Q: A lone aspartate sits among the hydrophobic, amide and lysine side chains on the strands of this site. The target is a TonB C-terminal domain-containing protein from Bacteroidota, and the binder is a nanobody, numbered sequentially along its chain.

Target: MKTVITKTVIAVIFAAFSFTSAQADGLKDNNEKKLLTNSVKRQITYPESAKIENKTGIVLVDLFVTENGKLVINQINASDNVFKSHVEKKIEEMNKYNDYSGLIGQNLLYKFKFNLE

Starting binder: QVQLVESGGGSVQAGGSLRLSCAASGNISSIKAMGWFRQAPGKEREGVAALNTDGGSTYYADSVKGRFTVSLDNAKNTVYLQMNSLKPEDTALYYCAANEVFFPPYTLLPQVYDYWGQGTQVTVSA

Computed backbone of the complex, before any changes:
């Protein structure tokens, strides 16, 4: 018996508004969005300080992919600043190691839920 | 930990009016956005009207502007949707929704909202 869990992060992705012209036949854009989503799920994990204090919350963030293939935060809001700051920092870290040129010019809206159990 | 219960649905003739209510209970002090959504058969759920619970700002889908009014009674923790000049195209299952974060301009996007009621049916006959 094991055990597995007590604290989870649930990331929910939804399509953002996009100015992209034509890559919108959809299938390739979906694959690129899946890659970003998988990266986000892997890298944006429950912050340790919040685990210790049993804090829960949500963060909404609107990301834009610049012409350099980097993520910029257009807007972010959260139910608790500890989660807001955590997500901001992780997005910045993701930019150092990744290139998101497959999504240039798109907005991507993410919701992160930080729940216990 | 927030429960939402809708009421006020029913059948009316085109041109008629209905008022929907959504009573919120539970940990409601954390709720910063509330709104109304609808889903017609074969269509995706769409935002109808929403408001900011702190400042009272309201947002409407273009298809309902001037006909529908969303409002909040803080004393009763109840949000209302007054629907006037109803059209057959307004026929749908109407849902109340709430969220802990207010996030314009995405106030009418269903995916933003975490808490949902069970829905109340509105049917408008030609």
């Amino acid at each position: 018996m094991k055990t597995v869990i007590t604290k989870t992060v649930i990331a929910v992705i939804f399509a953002a508004f996009s100015f992209t012209s034509a890559q919108a036949d959809g299938l390739k854009d979906n694959n690129e969005k899946k890659l970003l989503t998988n990266s986000v799920k892997r890298q944006i994990t429950y912050p340790e300080s919040a685990k210790i204090e049993n804090k829960t919350g949500i963060v909404l963030v609107d990301l834009f992919v610049t012409e350099n293939g980097k993520l910029v935060i257009n807007q972010i809001n959260a139910s608790d600043n500890v989660f807001k700051s955590h997500v901001e920092k992780k997005i910045e870290e993701m930019n150092k190691y990744n290139d998101y040129s497959g999504l240039i010019g798109q907005n991507l809206l993410y919701k992160f839920k930080f729940n216990l159990e | 930990q927030v429960q939402l219960v809708e009421s006020g649905g029913g059948s009316v003739q085109a041109g008629g009016s209905l008022r929907l209510s959504c009573a919120a209970s539970g940990n409601i002090s954390s709720i910063k956005a509330m709104g109304w959504f609808r889903q017609a058969p074969g269509k995706e759920r769409e935002g109808v009207a929403a408001l900011n619970t702190d400042g009272g700002s309201t947002y409407y889908a273009d298809s309902v502007k001037g006909r529908f009014t969303v409002s909040l009674d803080n004393a009763k923790n109840t949000v209302y949707l007054q629907m006037n000049s109803l059209k057959p195209e307004d026929t749908a299952l109407y849902y109340c929704a709430a969220n802990e974060v207010f996030f314009p301009p995405y106030t009418l996007l269903p995916q933003v909202y975490d808490y949902w009621g069970q829905g109340t049916q509105v049917t408008v006959s030609a």

How do they meet?

A: Through the binder's CDR3 loop, where all the mutations fall. Its F103 lies against that aspartate, target D62, and against L60, V61, Q75, I76, N77 and L109. Binder Y106 hydrogen-bonds to D62, and binder D114 forms salt bridges with target K111 and K113. Nothing here has been made or tested; structures and binding outcomes are all predictions.

Q: Is F103H+Y106G a predicted improvement or a regression?

A: Neither, so the starting design remains the parent. Histidine keeps part of the phenylalanine's packing and hydrogen-bonds to target D62 and N77. That may offset the D62 bond lost with the tyrosine.

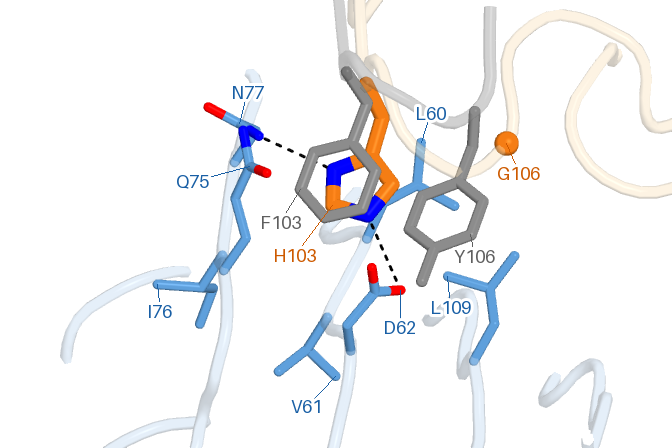
F103H+Y106G near target L60, D62 and N77, with old side chains gray, new ones orange and target residues blue. In every panel, a dashed line is a polar contact in that particular model; some don't hold up in repeat predictions, and the text doesn't count them.

Q: What does F103W+Q111D do to predicted affinity?

A: It reduces it sharply. In the parent, binder Q111 touches target F14 and makes a backbone hydrogen bond to K111. The variant has no reliable pose, so contacts cannot explain the drop.

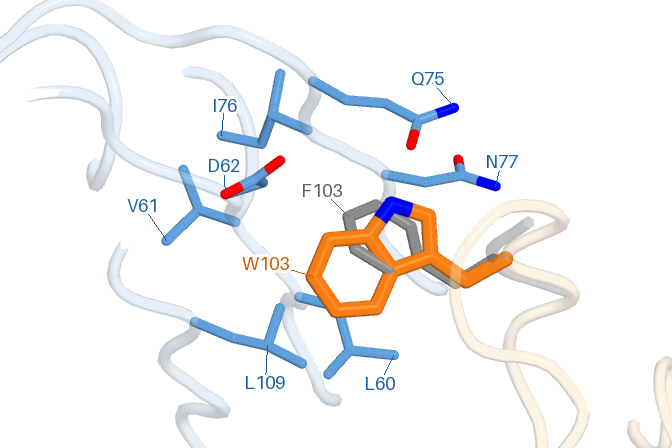
F103W laid onto the parent's pose, near target L60, D62 and N77.

Q: How does F102L+F103Y+D114S change affinity?

A: It probably lowers it greatly. These mutations alter the ring over target L60 and its neighbor, and remove the charge facing the lysines. With no dependable placement, their effects cannot be separated.

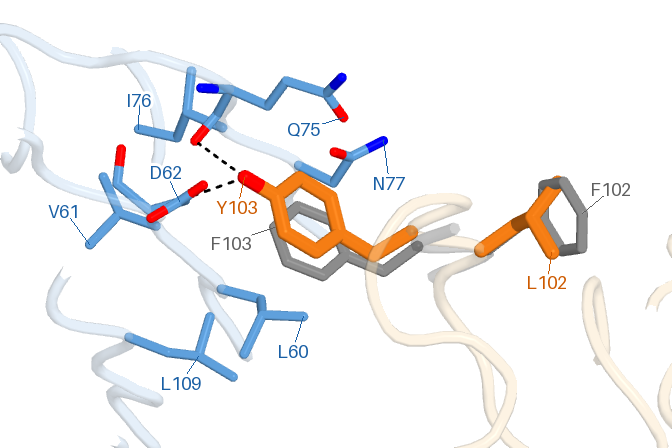
F103Y+F102L near target L60, D62 and N77.

Q: Were the binder to carry Y106I+D114E, how would it fare?

A: Likely far worse than the parent. Glutamate keeps both salt bridges and reaches target I58. Isoleucine still touches target L109 but gives up D62, while binder V112 leaves L60. Those losses may outweigh the gain.

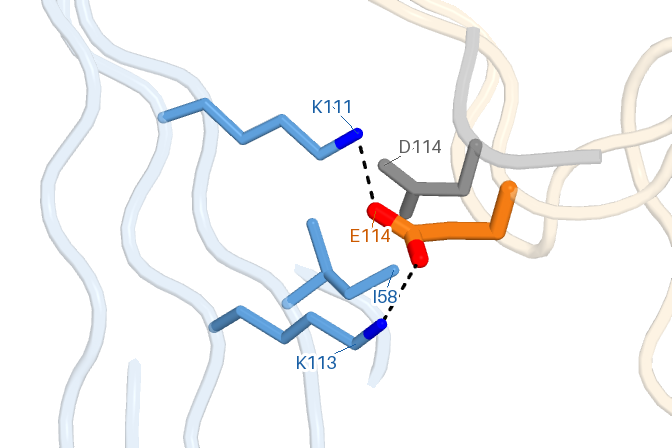
D114E beside target I58, K111 and K113.

Q: Is E100R+F103P+Q111G predicted to bind more strongly?

A: No, much more weakly. Arginine gains packing on target I58, but proline retains only L60 from the phenylalanine's broad patch, and glycine gives up F14. Binder F102's backbone bond to N77 also goes. Stripping so much packing is a plausible cause.

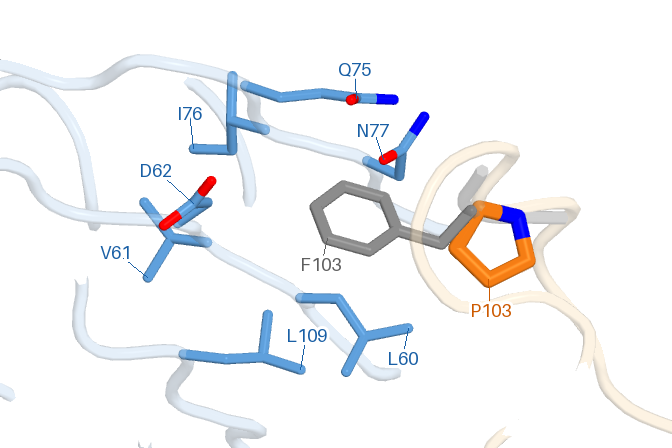
F103P beside target L60, D62, Q75 and N77.

Q: For predicted binding, is L109Y+D114E a step forward or back?

A: Neither; the parent stays. Binder residue 109 trades target F14 for I10. The glutamate rests on I58 and this time forms no salt bridges, which suggests those are dispensable.

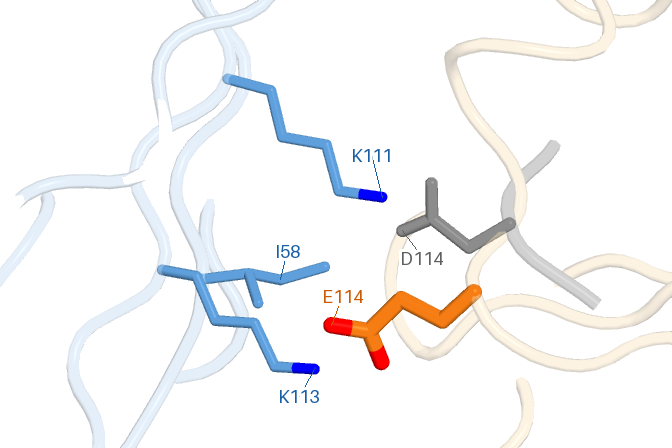
D114E with target I58, K111 and K113.

Q: What does F102Q+F103N do to modelled affinity?

A: It cuts it severely, and no trustworthy pose emerges. Swapping aromatic rings for polar amides could leave target L60 and V61 poorly covered, though that is only inference.

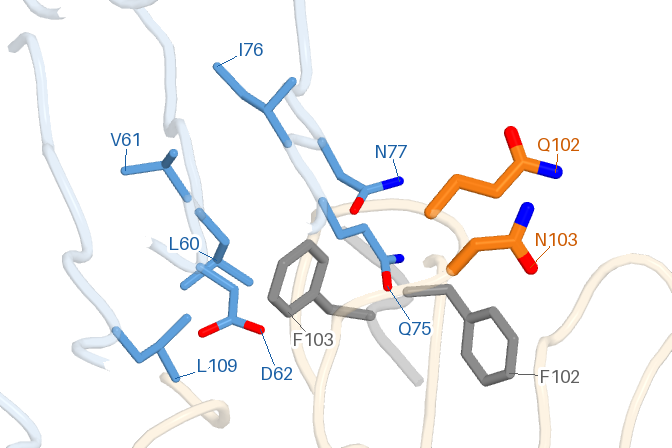
F103N+F102Q near target L60, V61 and N77.

Q: How does Y106F+L109M+D114S affect binding?

A: It probably leaves it about unchanged, so none is kept. Phenylalanine loses the hydrogen bond to target D62 but gains F17, and methionine moves from target F14 to F17 and L109. Serine replaces the salt bridges with a hydrogen bond to K111. New hydrophobic contact may balance the polar losses.

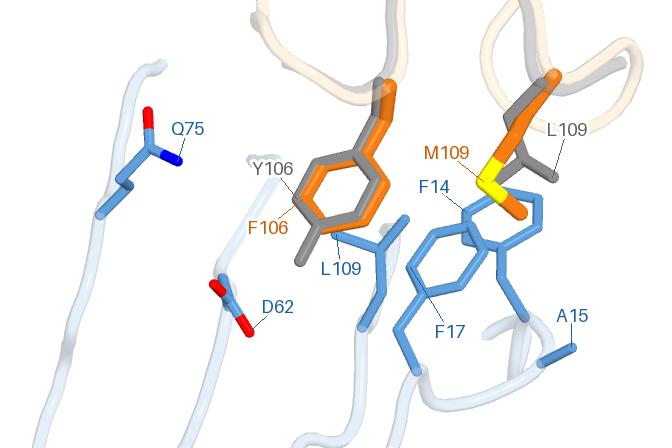
Y106F+L109M among target F14, F17, D62 and L109.

Q: How would a binder with V101I+F102W fare?

A: Likely better, and this variant becomes the parent. Isoleucine keeps valine's contacts with target I58, L60, N77 and A78, and exchanges S79 for V59. Tryptophan only grazes N77, without the earlier backbone bond. The contacts point to isoleucine's extra carbon suiting a hydrophobic patch, but neither mutation appears alone.

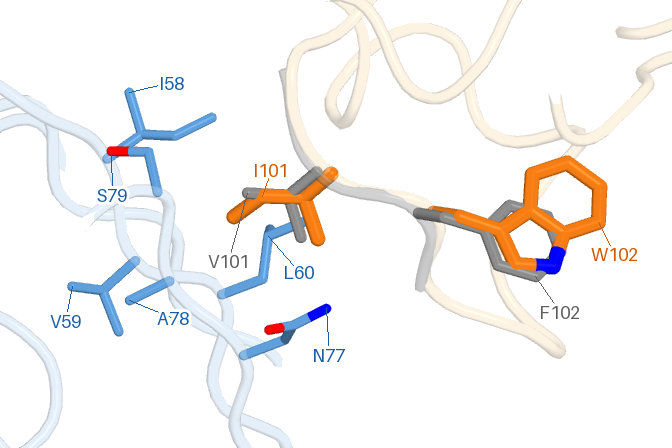
V101I+F102W beside target I58, V59, L60 and N77.

Q: Is N99H+I101T+Y106F predicted to bind more tightly?

A: No, far more weakly, with no credible pose. Threonine puts a hydroxyl where isoleucine meets target I58, V59 and L60, which may be costly. Y106F appeared earlier in a neutral variant, casting some suspicion on the other two.

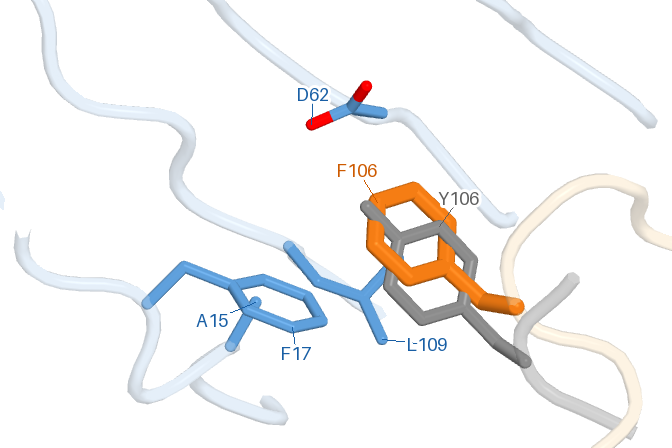
Y106F near target F17, D62 and L109.

Q: Does F103I+Y106M+V112Y improve or weaken predicted binding?

A: It weakens it greatly. Both rings next to target D62 are removed, and a bulky one is added near K111. The pose is too uncertain to show which matters.

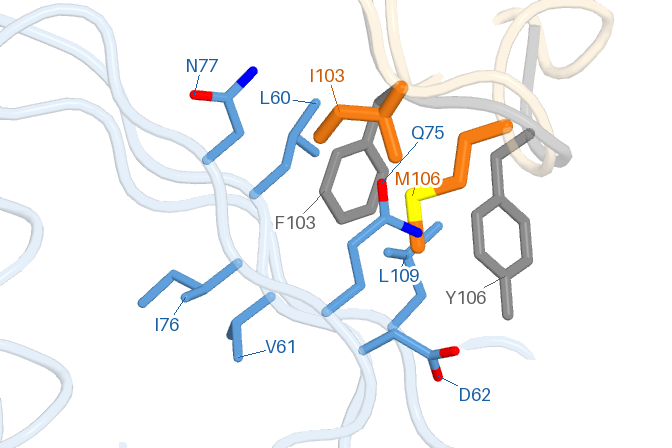
F103I+Y106M laid onto the parent's pose, near target L60, D62 and L109.

Q: What does F103W+Q111D do to predicted affinity in the current parent?

A: It reduces it sharply again. Tryptophan covers most of the old patch but misses target D62, and aspartate loses F14 and the backbone bond to K111. Binder I101 leaves V59, and P104 loses its backbone bond to Q75. The larger ring may nudge the loop, though the aspartate could be equally responsible.

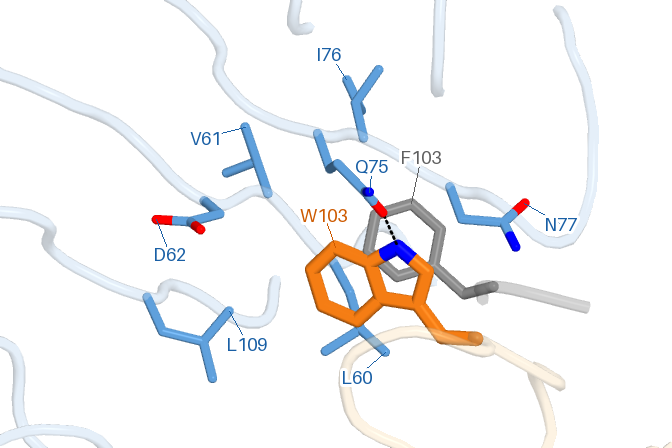
F103W beside target L60, D62, Q75 and N77.

Q: How does W102D+F103S change affinity?

A: It probably lowers it. Aspartate restores the backbone bond to target N77, but serine hardly reaches the surface the ring covered. The binder shifts, and its I101 leaves V59 and L60. A new salt bridge from binder E100 to K113 apparently cannot compensate.

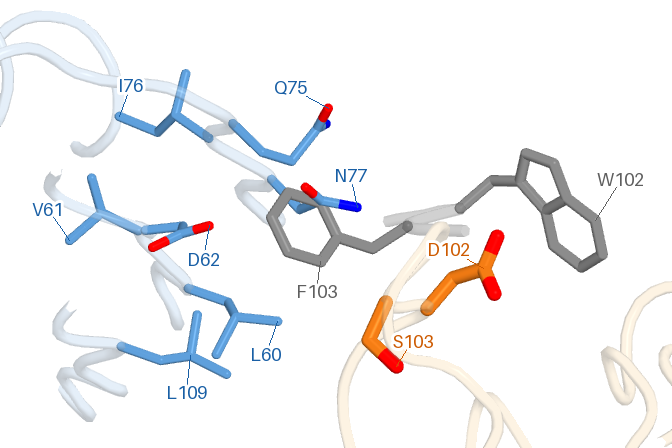
F103S+W102D near target L60, Q75 and N77.

Q: With F103Y+Y106Q+L109I, how would the binder do?

A: Likely far worse. The parent's side chains here contact target L60, D62 and F14, among others, but the variant settles into no convincing pose, leaving the cause open.

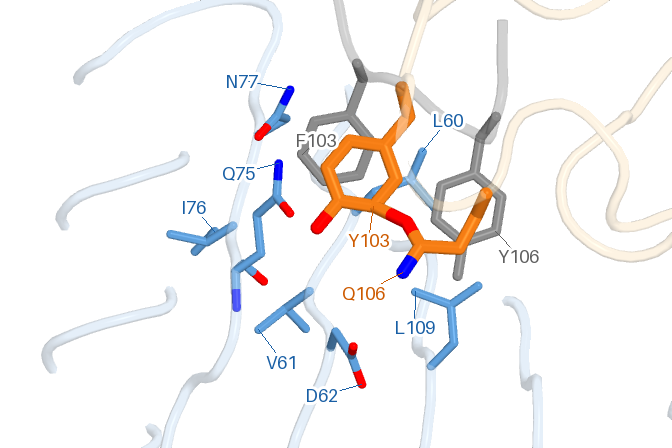
F103Y+Y106Q near target L60, D62 and L109.

Q: Is N99L+E100D+V112F predicted to bind more strongly?

A: Yes, and it becomes the parent. Leucine packs against target I58, which asparagine only brushed. Phenylalanine keeps valine's backbone bond to K111 and adds packing on target L60, L109 and K111. D100 stays peripheral, binder W102 gains the N77 backbone bond, and F103 lets go of target L109. Wider hydrophobic coverage is the likely benefit, though no mutation can claim it alone.

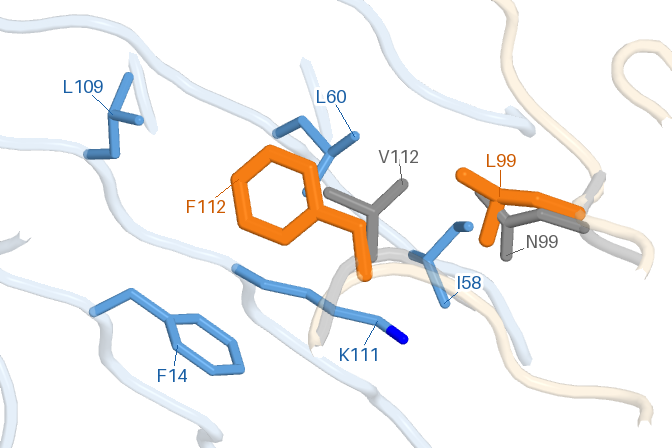
V112F+N99L beside target I58, L60, L109 and K111.

Q: Is F103W+Q111E+F112V an improvement or a regression in predicted binding?

A: A large regression. Tryptophan trades target I76 for L109, glutamate scarcely reaches F14, and valine loses L60 and K111. Binder L99 and I101 both leave I58. D100 gains salt bridges to both target lysines, but these seem a poor substitute for packing.

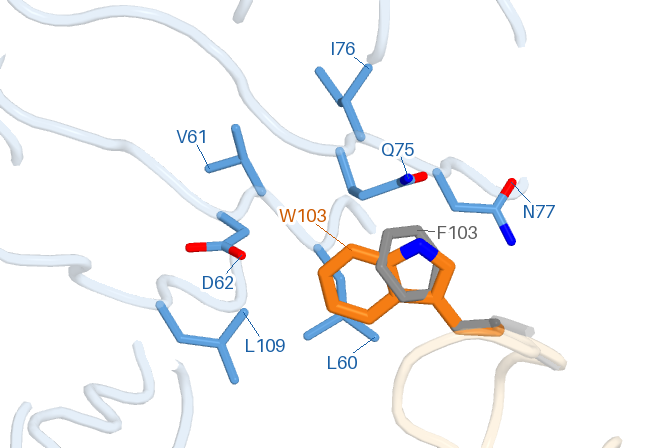
F103W near target L60, D62 and I76, with the old binder laid onto the new pose.

Q: What does L99V+Y106L do to computed affinity?

A: It reduces it heavily. Valine shortens the side chain on target I58, and leucine cannot hydrogen-bond to D62. Lacking a reliable pose, neither explanation can be confirmed.

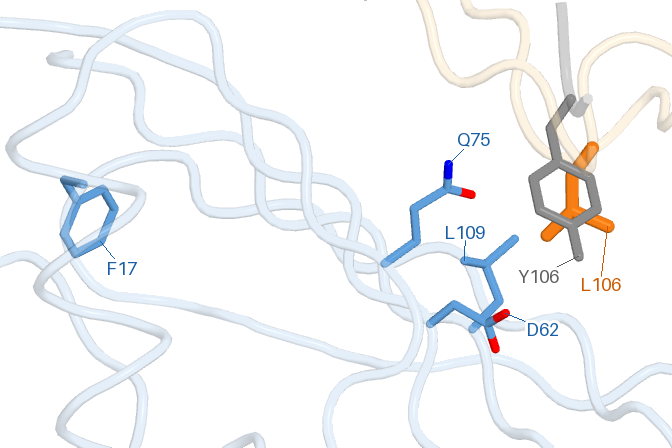
Y106L near target F17, D62 and L109.

Q: Which design comes out best overall?

A: The one carrying N99L+E100D+V101I+F102W+V112F, which is predicted to bind better than the start and has a confidently modelled interface.

Final binder: QVQLVESGGGSVQAGGSLRLSCAASGNISSIKAMGWFRQAPGKEREGVAALNTDGGSTYYADSVKGRFTVSLDNAKNTVYLQMNSLKPEDTALYYCAALDIWFPPYTLLPQFYDYWGQGTQVTVSA

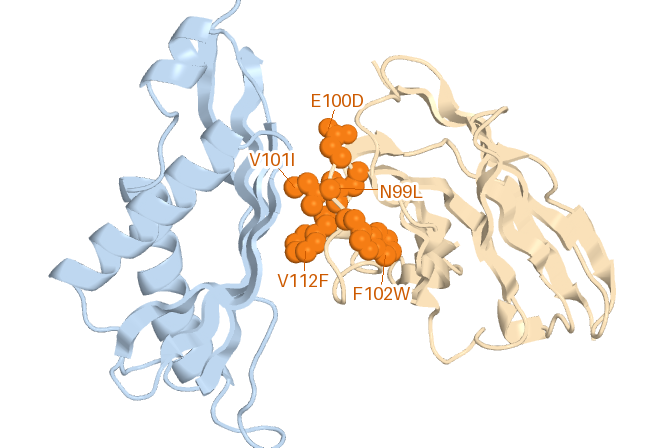
The final complex, with the target pale blue, the binder pale orange and side chains that differ from the start as orange spheres.

Q: What does this target want from a binder?

A: The predictions favor hydrophobic coverage of its strands: binder L99 on target I58, I101 across I58, V59 and L60, and F112 on target L60, L109 and K111. Backbone hydrogen bonds from binder W102, P104 and F112 to target N77, Q75 and K111 complete the fit.

At the center, they favor phenylalanine at binder 103. Only histidine, paired with Y106G, holds level; variants with larger, smaller or non-aromatic replacements all fare worse, though each carries other mutations. Binder Y106 suits target D62, yet its hydrogen bond is not essential, and neither are D114's salt bridges. The predictions argue for keeping binder Q111 against target F14, and against giving up hydrophobic packing in exchange for extra charge pairs.